Side-chain edits in a minibinder against archaeal ribosomal protein eL18

The site considered here asks a binder to cover nonpolar surface while accommodating several positive charges close by. It lies on eL18, a protein of the archaeal large ribosomal subunit, where helices present tyrosine, proline and aliphatic side chains among lysines and arginines, next to a short strand and its loops. Any polar group that loses its water on binding needs a new partner to offset the cost.

Target sequence: MKKLRKTNATLLQLIETMRSKGYSEGVPLWVALSKRLSKPSRRMSEVNISTLNRYASENEIAVVPGKVLGSGELDHKVTVAAFKFTESARRKIEENGKALTLNELMEQNPTGSNVRIIGG

Starting sequence of the 68-residue binder: SEDEIIRFIHLRIIEIVLDIADKFGLKLKGIDEQILRYANAKTKKERIEAIIELIKALIKELEKKANQ

Structure prediction before any mutation:
Amino acid sequence: MKKLRKTNATLLQLIETMRSKGYSEGVPLWVALSKRLSKPSRRMSEVNISTLNRYASENEIAVVPGKVLGSGELDHKVTVAAFKFTESARRKIEENGKALTLNELMEQNPTGSNVRIIGG
Amino acid sequence: SEDEIIRFIHLRIIEIVLDIADKFGLKLKGIDEQILRYANAKTKKERIEAIIELIKALIKELEKKANQ
Repeated sequence: MKKLRKTNATLLQLIETMRSKGYSEGVPLWVALSKRLSKPSRRMSEVNISTLNRYASENEIAVVPGKVLGSGELDHKVTVAAFKFTESARRKIEENGKALTLNELMEQNPTGSNVRIIGG
Repeated sequence: SEDEIIRFIHLRIIEIVLDIADKFGLKLKGIDEQILRYANAKTKKERIEAIIELIKALIKELEKKANQ
């Protein structure tokens, strides 16, 4: 079975980084997210904007262990971290909110507090 | 330090729970809540309680599987 080697290498690096950060900081959230990202690509979470609108609030950071897709609209500001965003999803989020990589999430929120996991 | 060693052990326990659940295809209800509870905990007691709840959830699902 063929896998995209560039995407696989980037994902493998992220998985290792998250797991290592979890242990060094004592934050089980990073370890748990690394496990979810370790799933085969066909089982990785895909979360639409409409799902973010339904479940993500302005007062917390939404974390998607997978890809955010552009279907739907946001009626409020969200801060979202994910492995990948489609261009349309990133654009919609960035209109009033912020789209973060998972590395940026770990840098900006090292304790892993005030987070909601969406998808999975 | 002793606190660092204890935190390392906690993370190993949590990772083992996650690995067992994944290996046996178990869906642990409340797993995200207990992981976040651990992260937000202000006391050692709260951290231990979150771990205990993860272990209980694993045992419950393993018992369900054994009875099917």

All structures and binding outcomes described here are computational predictions, and none has been measured. In the starting model, the binder's first helix sets F8, L11 and R12 against target Y23, while E15 and D19 form salt bridges to basic target residues. On its second helix, D32 pairs with target R36, I35 and Y38 rest on target P28, and L36 meets target L29. Each mutant is made from and compared with the baseline, meaning the best design up to that point.

The predicted effect of R7M on binding is unfavorable. Binder R7, in the first helix, only grazes target loop residue G26, and methionine settles more fully against it. The edit trades a positive charge for a flexible nonpolar chain, but the closer contact does not explain the decline. The starting design remains the baseline.

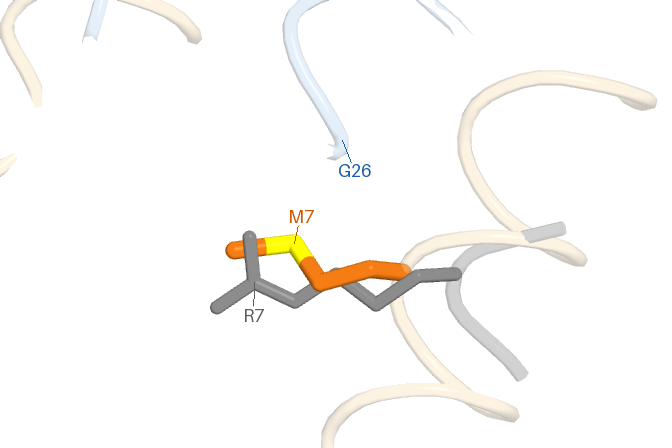
R7M beside target G26, with the old side chain in gray, the new one in orange and target residues in blue. These views use one predicted model apiece and draw its polar contacts as dashes; the description keeps to bonds found in a majority of the models.

Predicted affinity for the D19A+I35V mutant goes down sharply. In the baseline, binder D19 in the first helix forms a salt bridge with target K35, and binder I35 in the second lies against target P28. Alanine removes the charge and valine shortens the nonpolar contact. The mutant cannot be placed reliably on the target, so its contacts are unknown, and this pair alone cannot apportion the loss. Neither edit is kept.

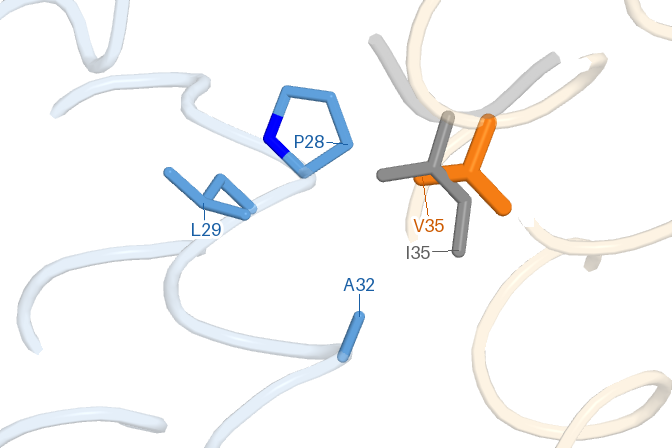
The I35V edit with target P28, L29 and A32.

The D19Q mutant is expected to bind far more weakly than the baseline. Glutamine can still form hydrogen bonds, but it is longer than aspartate and lacks the negative charge that complements target K35. Again no dependable binding arrangement emerges. Because this edit comes alone, it suggests that the salt bridge helps hold the binder in place, and D19 stays.

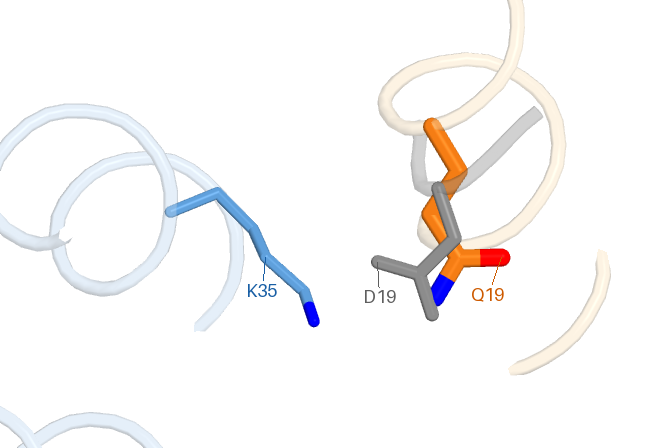
D19Q shown with target K35.

Computed affinity following D19S turns out much lower. Binder S19 still reaches target K35, through a hydrogen bond in place of the salt bridge, and binder E15 loses its own salt bridge to that lysine. Taken with the alanine and glutamine results, this implies that position 19 needs a negative charge and that polarity alone is a poor substitute. The edit is discarded.

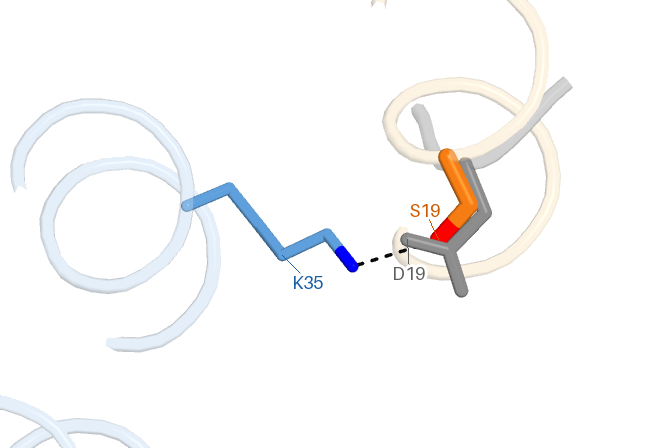
D19S shown with target K35.

E15W has a strongly unfavorable effect on modelled binding. Binder E15, in the first helix, forms salt bridges with target R19 and K35, hydrogen bonds to target Y23 and lies against target V31. Tryptophan instead contacts target G22, Y23, G26 and P28, and the binder sits differently on the target. A bulky neutral ring probably cannot replace the charged network, even though it finds other surface to cover. The baseline keeps E15.

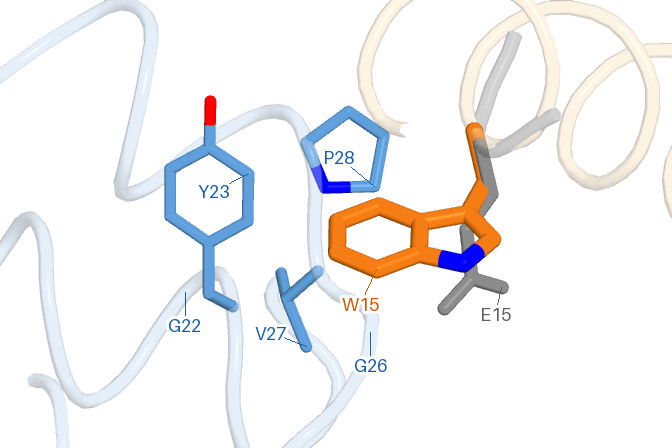
E15W with target G22, Y23, G26, V27 and P28, the old binder superimposed on the new pose.

Predicted affinity for the R12L mutant stays about the same. Binder R12, in the first helix, leans on target Y23 and brings its positive charge near target R19. Leucine preserves the tyrosine contact and removes the apparent repulsion. The lack of a gain suggests that this repulsion costs little, perhaps because water screens the charges. The edit is not carried forward.

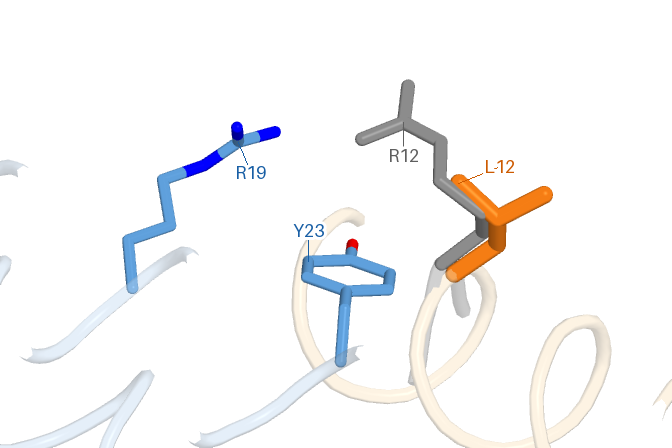
R12L with target R19 and Y23.

With L36N, the binder is predicted to bind far more strongly than the baseline. Binder L36, in the second helix, touches target L29, whereas asparagine lies along target strand residues R116 and I117 and hydrogen bonds to the I117 backbone. One helical turn away, binder N40 gains a hydrogen bond to the backbone of target V115. The likely benefit is that a polar side chain engages the strand, whose hydrogen-bonding groups a leucine side chain cannot satisfy. This mutant becomes the baseline.

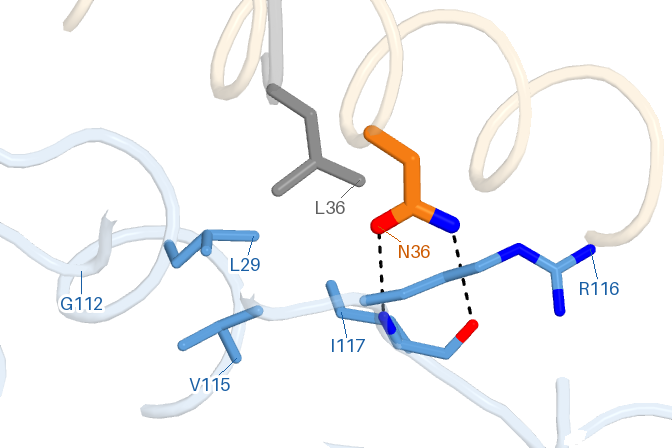
L36N with target L29, G112, V115, R116 and I117.

Modelled affinity following L28Y+A39N turns out essentially unchanged. Both edits lie in the binder's second helix. Y28 rests against target R36 as leucine does, while N39 retains alanine's contact with target L29 and adds hydrogen bonds to the backbone of target G112 and V115. Binder I14 also gains contact with target P28, and binder D19 fits closer to target K35. The new hydrogen bonds may only repay the cost of taking the amide out of water, or the edits may offset each other. Neither is adopted.

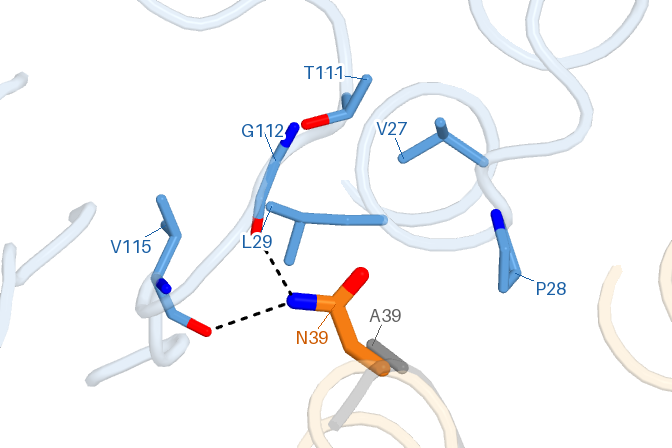
The A39N edit with target V27, P28, L29, T111, G112 and V115.

The computed effect of E15D on binding is strongly unfavorable. Aspartate retains the salt bridges to target R19 and K35 and the hydrogen bond to target Y23, giving up only the close fit against that tyrosine. Binder R12 even gains a hydrogen bond to target Y23, and binder I14 meets target P28. These contacts do not readily explain so large a loss. One possibility is that a chain shorter by one methylene reaches the same partners with poorer geometry. Glutamate is retained.

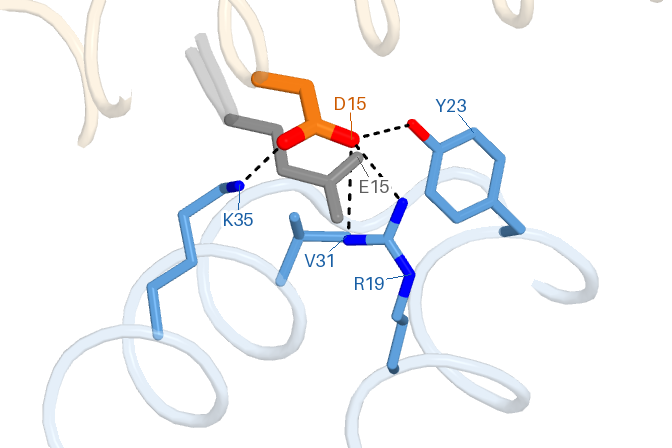
E15D with target R19, Y23, V31 and K35.

Predicted affinity for the L28Y+N36Y mutant stays near that of the baseline. Binder Y28 keeps the contact with target R36, extends to target K39 and G120, and hydrogen bonds to K39. Binder Y36 exchanges asparagine's bond to the target I117 backbone for one to target E60, and spreads over target N114, V115 and R116. Binder E33 gains a salt bridge with target R116, and binder N40 touches target S113 but loses its bond to target V115. Binder I35 and A39 part from target A32 and L29, respectively. Gains and losses plausibly cancel, and the baseline stands.

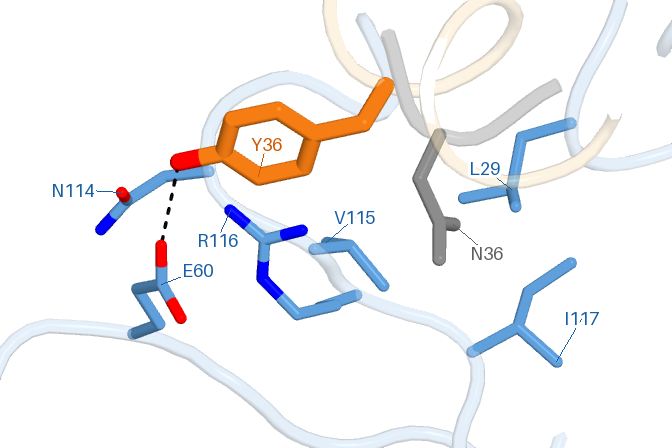
The N36Y edit with target L29, E60, N114, V115, R116 and I117.

The D22P mutant is expected to bind much more weakly than the baseline. Binder D22 makes only marginal contact with target K39, and proline has no persistent partner. Binder L28 loses contact with target R36, while binder I14 gains contact with target P28. Position 22 lies in the first helix, and proline lacks the backbone amide hydrogen that helices rely on, so distortion of the binder is a likely cause. The edit is dropped.

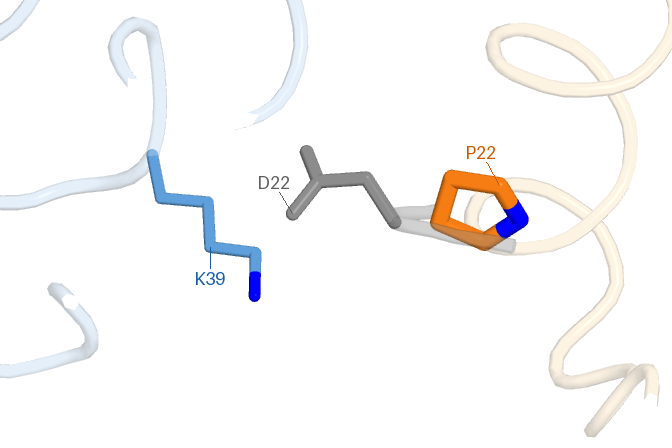
D22P shown with target K39.

Computed affinity following R7M+N36Y turns out lower. Binder M7 touches target E25 as well as G26, which arginine already contacts. Binder Y36 again gives up the target I117 backbone and covers target N114 through R116, here hydrogen bonding to target E60 and N114. Binder E33 pairs with target R116, and binder I14 and I35 gain contacts with target P28 and L29. Against this, binder L28, A39 and N40 lose their respective interactions with target R36, L29 and V115. The earlier R7M result makes methionine a suspect, but neither edit is isolated here, and neither is kept.

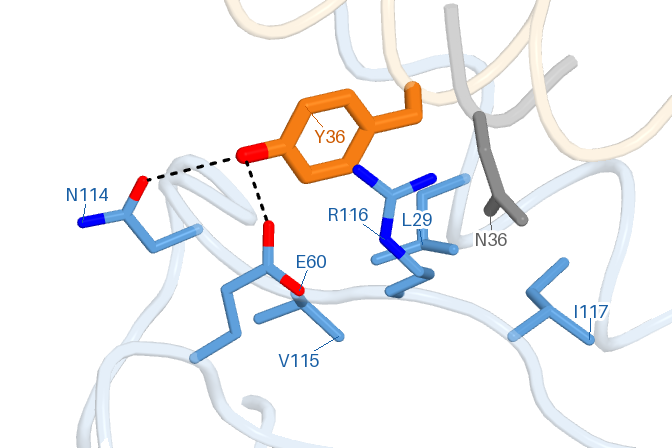
N36Y in the R7M+N36Y mutant, with target L29, E60, N114, V115, R116 and I117.

L11W has a strongly unfavorable predicted effect on binding. Binder L11, in the first helix, nestles among target Y23, P28 and V31. With tryptophan there, the model gives no trustworthy placement of the binder, so new contacts cannot be described. The large rigid ring probably exceeds the space that leucine fills, and the baseline is unchanged.

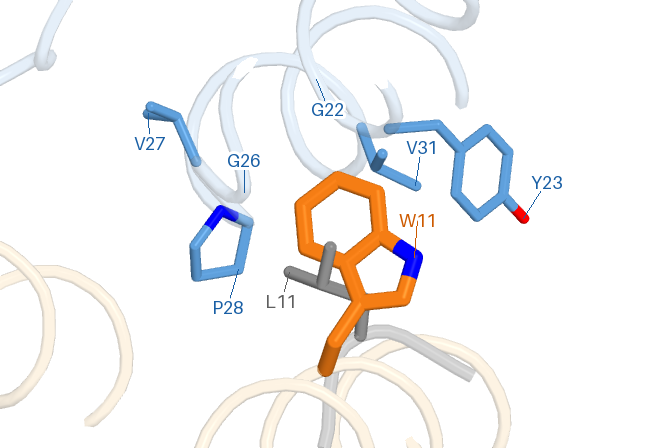
L11W with target G22, Y23, G26, V27, P28 and V31.

Predicted affinity for the L28Y+Y38A mutant goes up. Binder Y28 maintains leucine's contact with target R36 and also lies against target K39, to which it hydrogen bonds. Tyrosine suits such neighbors, offering a ring for their long side chains and a hydroxyl for a charged tip. Binder A38, in the second helix, retains little of the former tyrosine's contact with target P28, which binder I14 now meets. The salt bridge from binder E15 to target K35 is lost, as are the interactions of binder A39 and N40 with target L29 and V115. L28Y brings no net gain in its other pairings, so removing bulk at position 38 may matter, but neither edit is tested alone. Both enter the baseline.

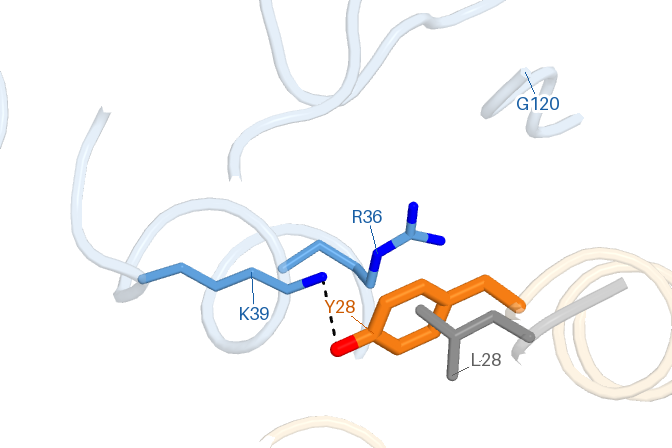
The L28Y edit with target R36, K39 and G120.

With L11V, the binder is predicted to bind far more weakly than the baseline. Valine keeps leucine's partners, target Y23, P28 and V31, and adds target G22, G26 and V27. Binder E15 regains its salt bridge with target K35 and binder N40 bonds to the target N114 backbone, while binder Y28 loses its hydrogen bond to target K39. The contacts do not account for a loss this large. Valine is shorter and less suited to a helix, and together with the tryptophan result this suggests a need for leucine's particular size and shape. L11 stays.

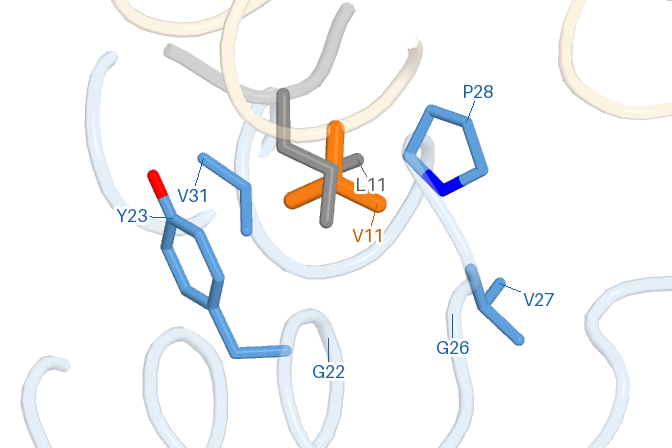
L11V with target G22, Y23, G26, V27, P28 and V31.

Modelled affinity following R7M on this baseline turns out higher. Binder R7 has no lasting target contact here, whereas methionine lies against target G26 and P28. Binder A39 recovers its contact with target L29, and binder N40 hydrogen bonds to the backbone of target N114 and V115. In the earlier mutants carrying R7M, methionine does not reach target P28, so the intervening edits may have made that nonpolar ring accessible, perhaps through the removal of binder Y38. The edit is kept.

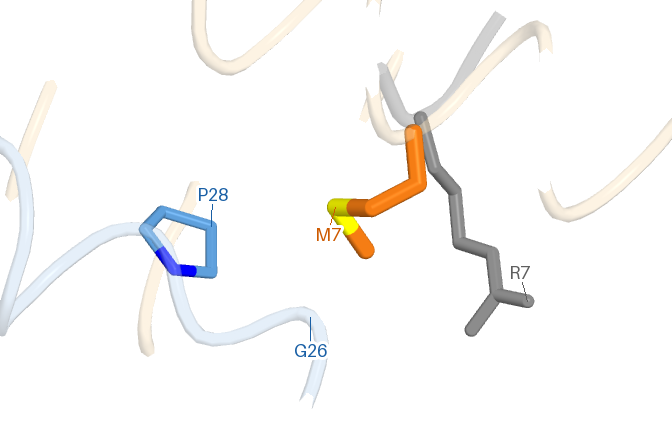
R7M with target G26 and P28.

The best design overall is R7M+L28Y+L36N+Y38A. It is predicted to bind far more strongly than the starting design, and its interface is modelled with confidence.

Final sequence: SEDEIIMFIHLRIIEIVLDIADKFGLKYKGIDEQINRAANAKTKKERIEAIIELIKALIKELEKKANQ

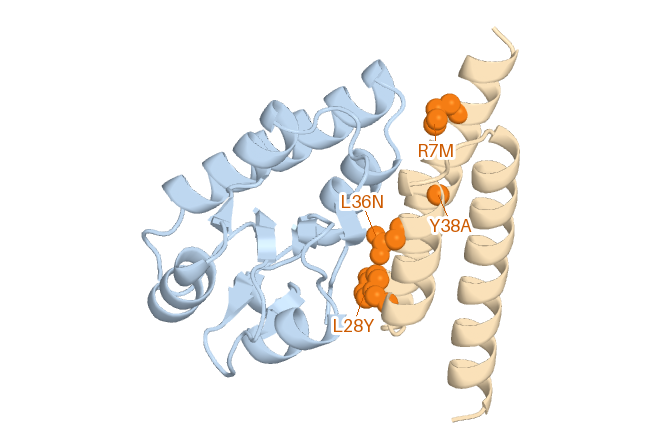
The whole final complex, with the target in pale blue, the binder in pale orange and side chains that differ from the start as orange spheres.

The predictions favor a binder with a closely fitted nonpolar center bordered by acidic side chains. On the first helix, this means leucine at position 11 against target Y23, P28 and V31, glutamate at 15 for target R19 and Y23, and aspartate at 19 for target K35. In the final model, binder I14 and L18 extend the nonpolar contact over target A32, while binder D22 and D32 pair with target K39 and R36.

On the second helix, the predictions favor a hydrogen-bonding side chain at position 36 that reaches the target strand, with asparagine the best supported and binder N40 bonding to the backbone nearby. Tyrosine at 28 and alanine at 38 are favored as a pair, and methionine at 7 helps only in the design that carries them. The predictions disfavor neutralizing binder position 19, shortening E15 or making it aromatic, enlarging or shrinking L11, and placing proline at 22. Added contacts alone are a poor guide to predicted affinity at this site.